Designing a minibinder against the helical face of adenylyl-sulfate kinase

The target is adenylyl-sulfate kinase from Nitrososphaerota, an enzyme that phosphorylates adenylyl sulfate; the chain used here may be one domain of it. The binder covers a mostly helical surface. Greasy and aromatic side chains form its middle, lysines and acidic residues are scattered around them, and a loop at one edge exposes backbone that can accept or donate hydrogen bonds. The binder is an 89-residue minibinder that meets this surface with its first and third helices, while its second helix sits largely behind them. Structures and outcomes alike were computed: a score on the modelled interface, not a laboratory measurement, decided how each variant was judged.

Target sequence: MIVIVCGLPGVGKTTLSKALAPLIDAIILSTDKIRKDLNPNPTYSKKEREFVYDVLLLFAKYLYNAGKNCILDATFNKERSRRDVVKKLELSSEQVFIVECVCPKDIVISRLEKRKNDLSDADIQVYNKMAKIYEPVRGEHITADTSKNPQTTARDVNKKIRKR
Starting binder sequence: MKIKKSKNEIDEIFLEMLEILEIFREFMSSGKIDEEAEKELEKKLDKFEKRLKEAAKKSGNKKFKRIIFKLFIEASRLFKKYLPKLLRR

The predicted pose of the binder on its target:
């Protein structure tokens, strides 16, 4: 299976992905990691984002065809990006799960303020900017409450994956 | 193309993906697009390709090694498609 994990910055996508991966025997493919692996000084240009995304999908394709489950950890802030996974990997909708991470804004802001870095205000501004352009998932998906314990949330997500 | 393979073979695909990324990272770290840099990239890609071909010949699981080779070819093509745009800034 392919599992798309989406949601706003700071909602806990990566923490959930790490908790979920062992439950479904999955490899995590992360755009943040691929970007850093390709370029120690990322530019975050449109072309870099497109390249990183295409590399992620290429790896997902070959790992999936080899029989491995994959979690795709990226922003996926647009419905088009989520649909592109199905199209570019040539999968049926039954082979792809969308997990949308949701967390109350006040909890996200509190988490960003507690990060021990000098850029906590910049992280909050990024969150607010992304919140304006984020497209909520409209079709069939699993909602993951990332305000809760990550292991509990991951077990709940896995239970919903197995029901479908 | 589905393959009934052990965990070790799936882990090998992932490790080869990381090696492919390292080749591209080394080139990207140079910060240059000139003829010498492109020759060095092609040399590293050719060496990696030859290694995969030899491993496929010697492996009892030739299908699996060919999947890794196909992944490498597609990854190399993808990198070359984006290379002028990435280094231009």

On the target, L38, F51, V55, L58, F59, Y62 and L63 formed the greasy centre. The binder's helix 1 reached it through I13, M17, L21 and F24, and helix 3 through L71, L78 and F79. At the start, the binder's E74 also paired with the target's K61, and its R25 side chain hydrogen-bonded to the backbone of K36. In each step below, mutations were made in the parent sequence, meaning the best design so far.

The first step combined E38V in helix 2 with K70D and P84K in helix 3. The trio was predicted to improve binding by a large margin, so all three mutations were carried forward. Neither position 38 nor position 84 had a steady target contact before or after, and D70 still packed on the target's Y62, as K70 had. Nearby, the backbone of L71 gained a hydrogen bond to Y62 and L78 reached L58, while Y82 lost its contacts with E50 and D54. These changes do not explain so large a gain; one possibility is that removing a proline, which fits poorly inside a helix, helped the binder itself.

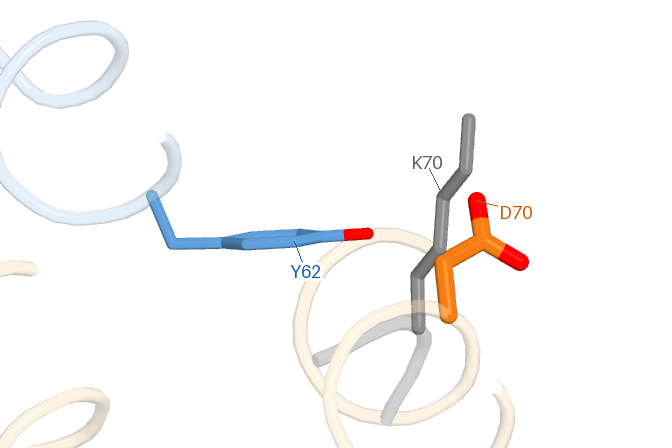
K70D beside the target's Y62, with the old side chain in gray, the new one in orange and the target in blue. Each close-up shows one of several predicted models, with close polar atoms joined by dashes; a bond that most other predictions lack is treated as absent in the text.

The second step tested E74K and A75N in helix 3 with R89N in the tail. This set was predicted to bind far more weakly, and the parent sequence stayed as it was. E74 had packed on L58 and Y62, hydrogen-bonded to Y62 and formed a salt bridge with K61; A75 only grazed L58, and R89 lay near the like-charged K47. The model gave no reliable placement for the variant, so its new contacts cannot be read. A likely contributor is E74K, which would put a positive charge where a negative one had faced K61.

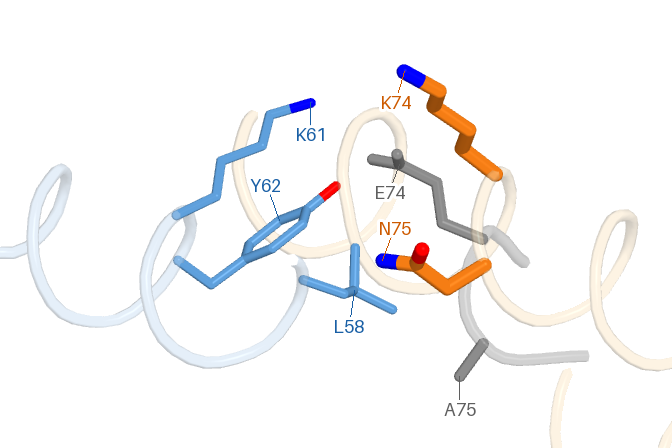
E74K and A75N laid onto the earlier design's pose, with the target's L58, K61 and Y62.

Next came R25I and S29M in helix 1 with L71F and L78K in helix 3. The set scored far below the parent sequence, which was kept. R25 had held the backbone of K36 and packed on D37, L38 and P40, with S29 lightly touching P40. L71 covered L58, F59 and Y62, and L78 sat on D54, V55 and L58. No dependable pose was returned. L78K probably hurt, since it offers a charge to a largely greasy patch, but the four mutations were not separated.

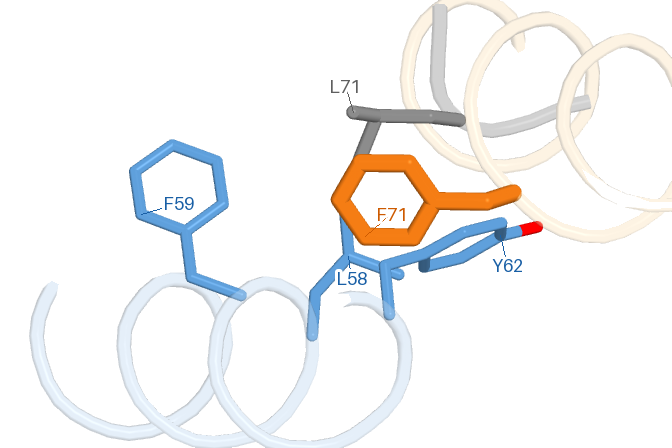
L71F laid onto the earlier design's pose, with the target's L58, F59 and Y62.

The fourth step joined K2R in the N-terminal loop, F14L in helix 1, E74D in helix 3 and R89Q in the tail. In silico it outperformed the parent sequence, and all four mutations were carried forward. The R2 side chain gained a hydrogen bond to the backbone of Y64 and packed on Y64 and N65, where K2 had touched nothing steadily. L14 kept I27 and added L63. D74 kept L58 and its hydrogen bond to Y62 but gave up the salt bridge with K61, and Q89 removed a like charge near K47. The new contacts at R2 and L14 may account for the gain, though the credit cannot be divided.

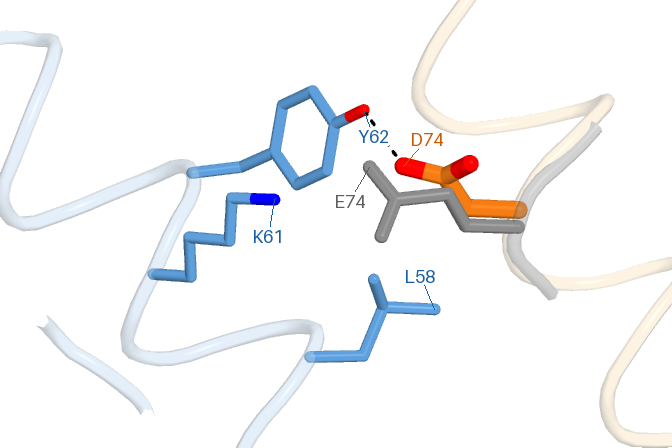
E74D, with the target's L58, K61 and Y62.

L21M and F24H in helix 1 were then tried with L41F in helix 2. The modelled interaction was essentially unchanged, and the mutations were not adopted. M21 kept the contacts of L21 with D37, L38 and F59 and added I34. H24 still packed on L38 and F51, as F24 had, and its side chain hydrogen-bonded to the backbone of L38. Position 41 touched nothing in either version. Methionine is greasy like leucine, and histidine keeps an aromatic ring, which may be why both were tolerated.

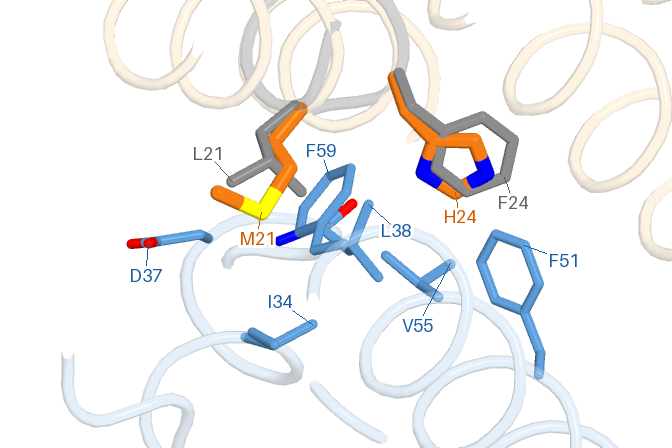
L21M and F24H, with the target's I34, D37, L38, F51, V55 and F59.

The following step paired L21M and R25H in helix 1 with F79M in helix 3. By the score it was about level with the parent sequence, which was retained. H25 kept the side-chain hydrogen bond to the backbone of K36, added one to D37, and still packed on D37, L38 and P40. M79 kept F51 but let go of L38, and R2 lost its hydrogen bond to Y64. The gains and losses may roughly have cancelled.

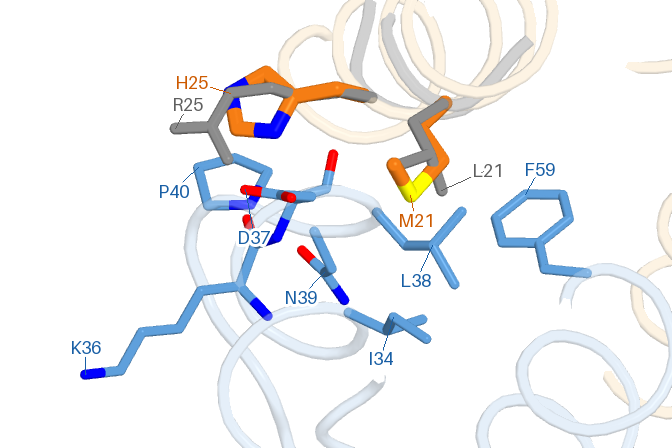
R25H and L21M, with the target's I34, K36, D37, L38, N39, P40 and F59.

I10H, M17K and L21M, all in helix 1, were tested together. The combination was predicted to impair binding severely, so the parent sequence stood. I10 had packed on A66 and K68, and M17 on F59 and L63; neither replacement kept a steady contact, and R2 lost its hold on Y64 and N65. M21 behaved as before, and L21M had already been tolerated in two other sets, so suspicion falls on I10H and M17K. Lysine's charge is a poor match for F59 and L63.

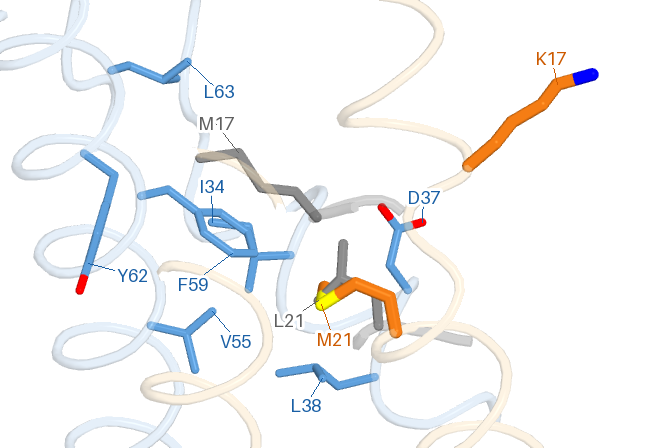
L21M and M17K, with the target's I34, D37, L38, V55, F59, Y62 and L63.

F24H and R25H in helix 1 were next combined with I67F in helix 3. The predicted strength was about the same, and nothing was carried forward. H24 again packed on L38 and F51 and hydrogen-bonded to the backbone of L38. H25 lost the side-chain bond to K36 but gained packing on N39 and a backbone-to-backbone hydrogen bond with L38. F67 kept Y62 and spread to N65 and A66, while L71 lost L58. The larger aromatic ring at 67 may have offset losses elsewhere.

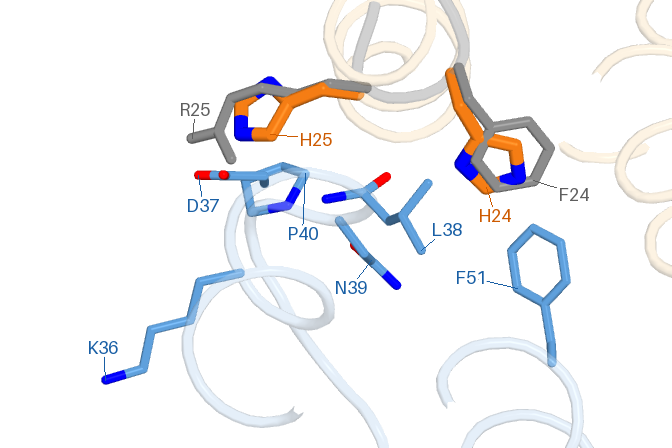
R25H and F24H, with the target's K36, D37, L38, N39, P40 and F51.

I3Y in the N-terminal loop, F24M in helix 1 and L78H in helix 3 formed the next set. It was far inferior by the score, and the parent sequence was kept. I3 had made only marginal contact with N65 and A66, whereas F24 packed on L38 and F51, and L78 on D54, V55 and L58. With no trustworthy pose, the new contacts are unknown. Histidine's polarity may suit the greasy part of the L78 site poorly, but the mutations were not tested apart.

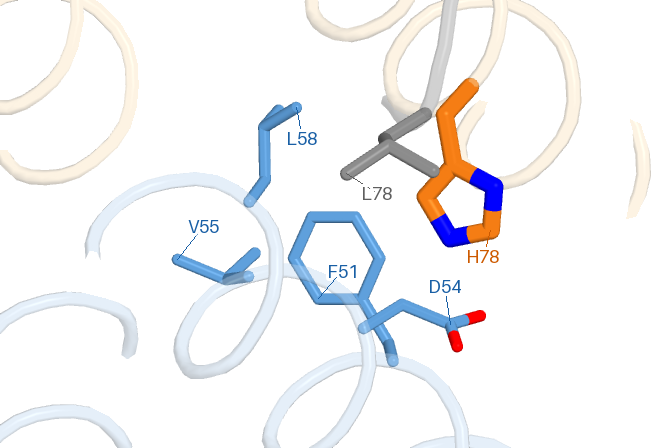
L78H, with the target's F51, D54, V55 and L58.

L21F in helix 1 was then joined to L78V and Y82F in helix 3. Binding was predicted to be much weaker, and the mutations were dropped. F21 gained V55 but lost D37. V78 lost D54, V55 and L58, touching F51 instead, while F82 kept all of Y82's packing on K47, E48 and F51. K85 even gained a salt bridge with E50. Valine's smaller side chain may explain the lost contacts at 78, though L21F could also have contributed.

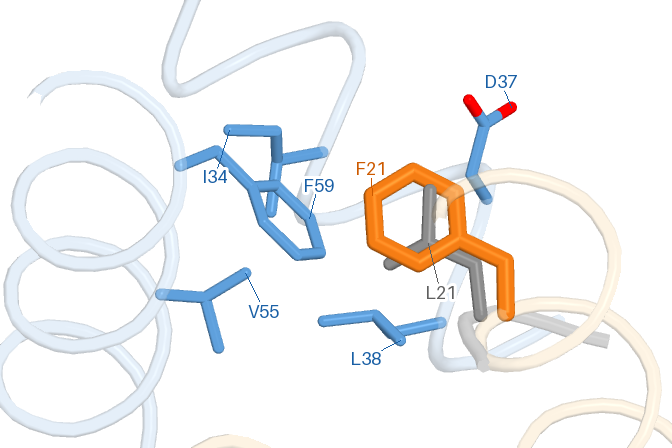
L21F, with the target's I34, D37, L38, V55 and F59.

Another step placed L14F, M17R and L21R along helix 1. The variant underperformed the parent sequence by a wide margin in silico, and the parent was retained. L14 had packed on I27 and L63, M17 on F59 and L63, and L21 on D37, L38 and F59. The model found no settled pose. Two positive charges brought to a mainly greasy surface are the likeliest problem; L14F merely restored the starting residue.

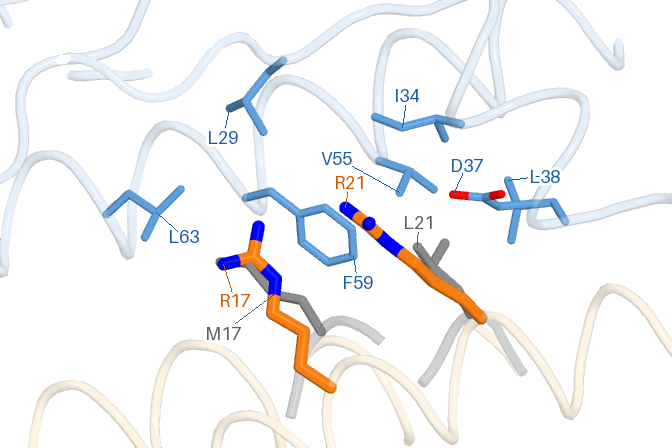
L21R and M17R laid onto the earlier design's pose, with the target's L29, I34, D37, L38, V55, F59 and L63.

R2H and K5I in the N-terminal loop were combined with R25Y in helix 1 and Q89F in the tail. The set was predicted to bind far more weakly and was not kept. R2 and R25 had used their side chains to hydrogen-bond to the backbones of Y64 and K36; K5 had paired backbone to backbone with A66 and packed on it, and Q89 skimmed K47. No clear pose emerged. Losing both arginines may have mattered, but the design does not isolate them.

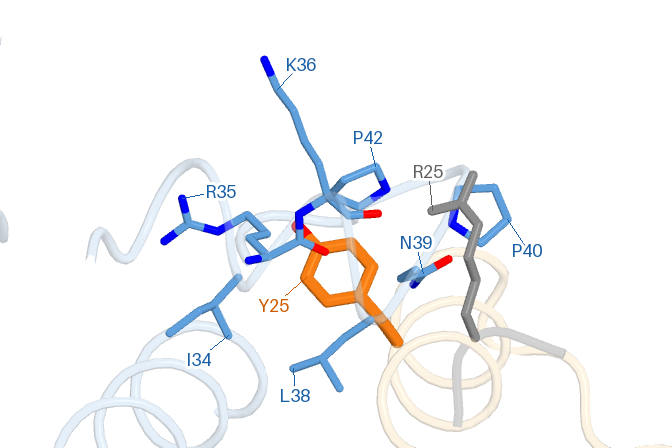
R25Y laid onto the earlier design's pose, with the target's I34, R35, K36, L38, N39, P40 and P42.

L14R and M17L in helix 1 were tested with A75G and L78F in helix 3. The modelled interaction became much weaker, leaving the parent sequence in place. L14 had met I27 and L63, M17 had met F59 and L63, and L78 had met D54, V55 and L58, with A75 just reaching L58. The variant's pose was unreliable. L14R plausibly hurt by bringing charge to greasy I27 and L63; the shares of the others remain open.

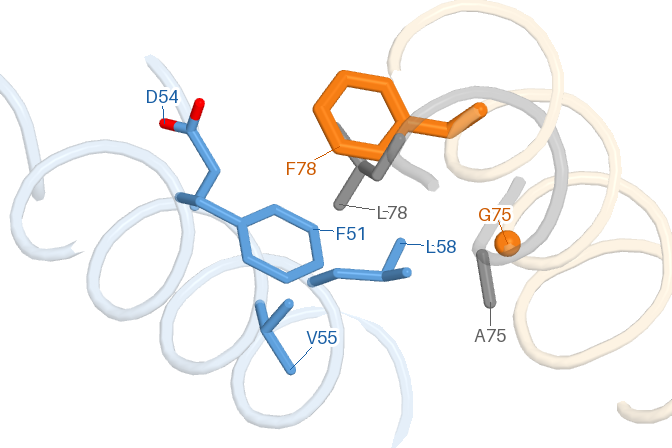
L78F and A75G laid onto the earlier design's pose, with the target's F51, D54, V55 and L58.

The next set held K5F in the loop, M28S in helix 1, and L71W and D74V in helix 3. It was predicted to impair binding greatly, and the parent sequence continued. F5 still packed on A66 but lost the backbone pairing. S28 kept N39 and gained a side-chain hydrogen bond to the backbone of L38. W71 kept L58, F59 and Y62 but lost its backbone bond to Y62, and V74 kept only L58. Valine cannot replace the side-chain hydrogen bond of D74, which may be part of the cost.

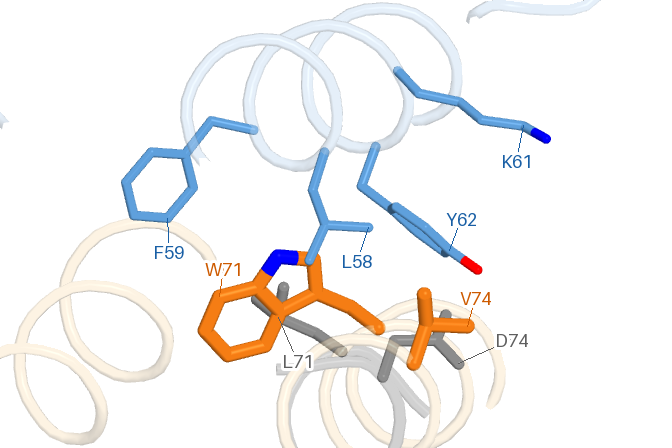
L71W and D74V, with the target's L58, F59, K61 and Y62.

I13Y, M17Q and M28N, all in helix 1, came next. By the score this set was far inferior, and it was set aside. Y13 packed on Y62 and L63, more firmly than I13 had touched L63 and A66. Q17 kept F59 but lost L63, and N28 exchanged packing on N39 for a hydrogen bond to the backbone of L38. R2 lost all its contacts with Y64 and N65. Glutamine's polarity may suit the greasy site of M17 poorly, but the cause was not isolated.

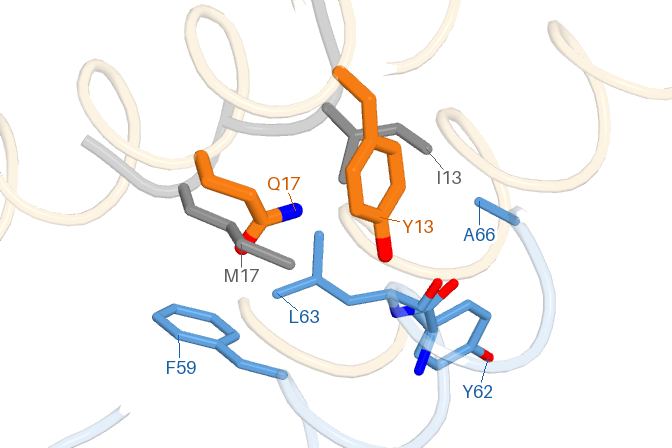
I13Y and M17Q, with the target's F59, Y62, L63 and A66.

F24H and R25H in helix 1 were also tried with F79I in helix 3. The trio was predicted to bind far more weakly, and the parent sequence was unchanged. H24 kept F51 but lost L38; H25 bonded to the backbone of D37 instead of K36 and no longer packed on P40. I79 had no steady contact, where F79 had covered L38 and F51. The histidine pair had been tolerated alongside I67F, so F79I is the main suspect, perhaps because the aromatic ring was lost.

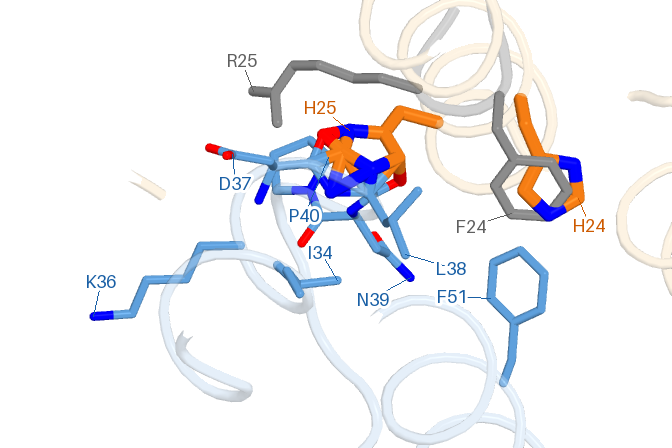
R25H and F24H, with the target's I34, K36, D37, L38, N39, P40 and F51.

L14G and R25L in helix 1 were then paired with L71F in helix 3. Predicted binding fell sharply, and the parent sequence was kept. G14 lost I27 and L63, L25 kept only L38, and F71 retained L58, F59 and Y62 but not the backbone bond to Y62. The whole pose shifted and R2 came away from Y64 and N65, even as D74 gained a salt bridge with K61. Glycine has no side chain with which to fill the site at 14, a plausible part of the loss.

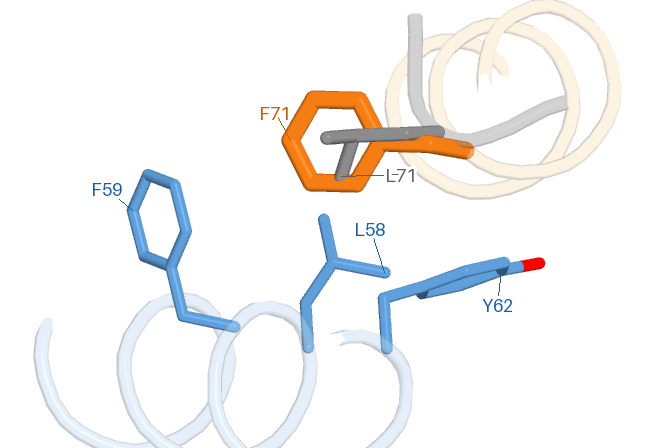
L71F, with the target's L58, F59 and Y62.

A further step combined F24H in helix 1, I33L in the following loop, E42D in helix 2 and I67F in helix 3. It came out roughly equal to the parent sequence, so no mutation was adopted. H24 kept L38 and F51 and bonded to the backbone of L38, and F67 again reached Y62, N65 and A66, while L71 lost L58. Positions 33 and 42 touched nothing before or after. Both contact-making replacements kept an aromatic ring, which may be why they were tolerated.

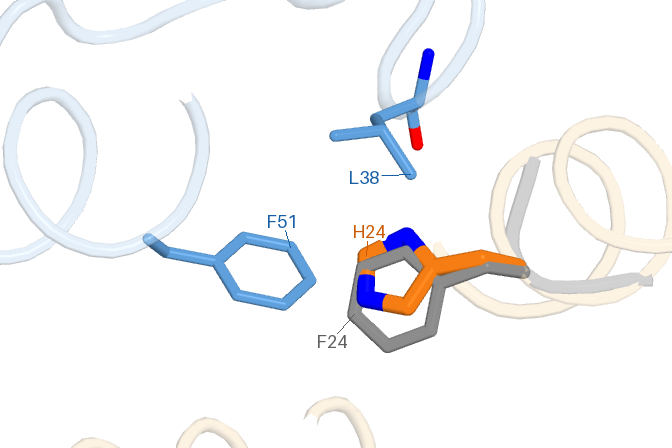
F24H, with the target's L38 and F51.

The overall best design was therefore the parent sequence established by the fourth step, carrying K2R, F14L, E38V, K70D, E74D, P84K and R89Q. It was predicted to bind far more tightly than the start, though whether it binds in reality is unknown.

Final binder sequence: MRIKKSKNEIDEILLEMLEILEIFREFMSSGKIDEEAVKELEKKLDKFEKRLKEAAKKSGNKKFKRIIFDLFIDASRLFKKYLKKLLRQ

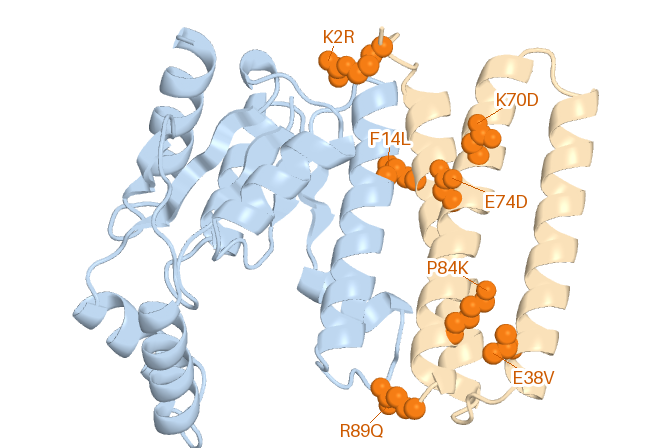
The whole final complex, with the target in pale blue, the binder in pale orange and the side chains that differ from the start as orange spheres.

For this target, the predictions favor a greasy core on two helices. On helix 1, L14, M17 and L21 should stay nonpolar to meet I27, L38, F59 and L63. Every set that changed M17, even to leucine, did far worse, though never with M17 changed alone; L21M was tolerated. On helix 3, leucine is the safest choice at 71 and 78: every set with a replacement there lost heavily, again always in company. F79 appears to need a large side chain that reaches F51, since methionine was tolerated and isoleucine probably was not. Aromatic side chains suit positions 24 and 67, where histidine and phenylalanine, respectively, were tolerated.

Around that core, polar groups have specific jobs. At 25, arginine or histidine can hydrogen-bond to the backbone near K36 and D37, whereas sets with isoleucine, tyrosine or leucine fared badly. R2 is favored for its reach to the backbone of Y64, and an acidic residue at 74 for its bond to Y62. What to avoid, on these predictions, is charge facing the greasy centre, positive charge near K61 or K47, and small side chains where L14 and L78 fill space. Because most mutations were tested in groups, these are well-founded starting guesses rather than proven rules.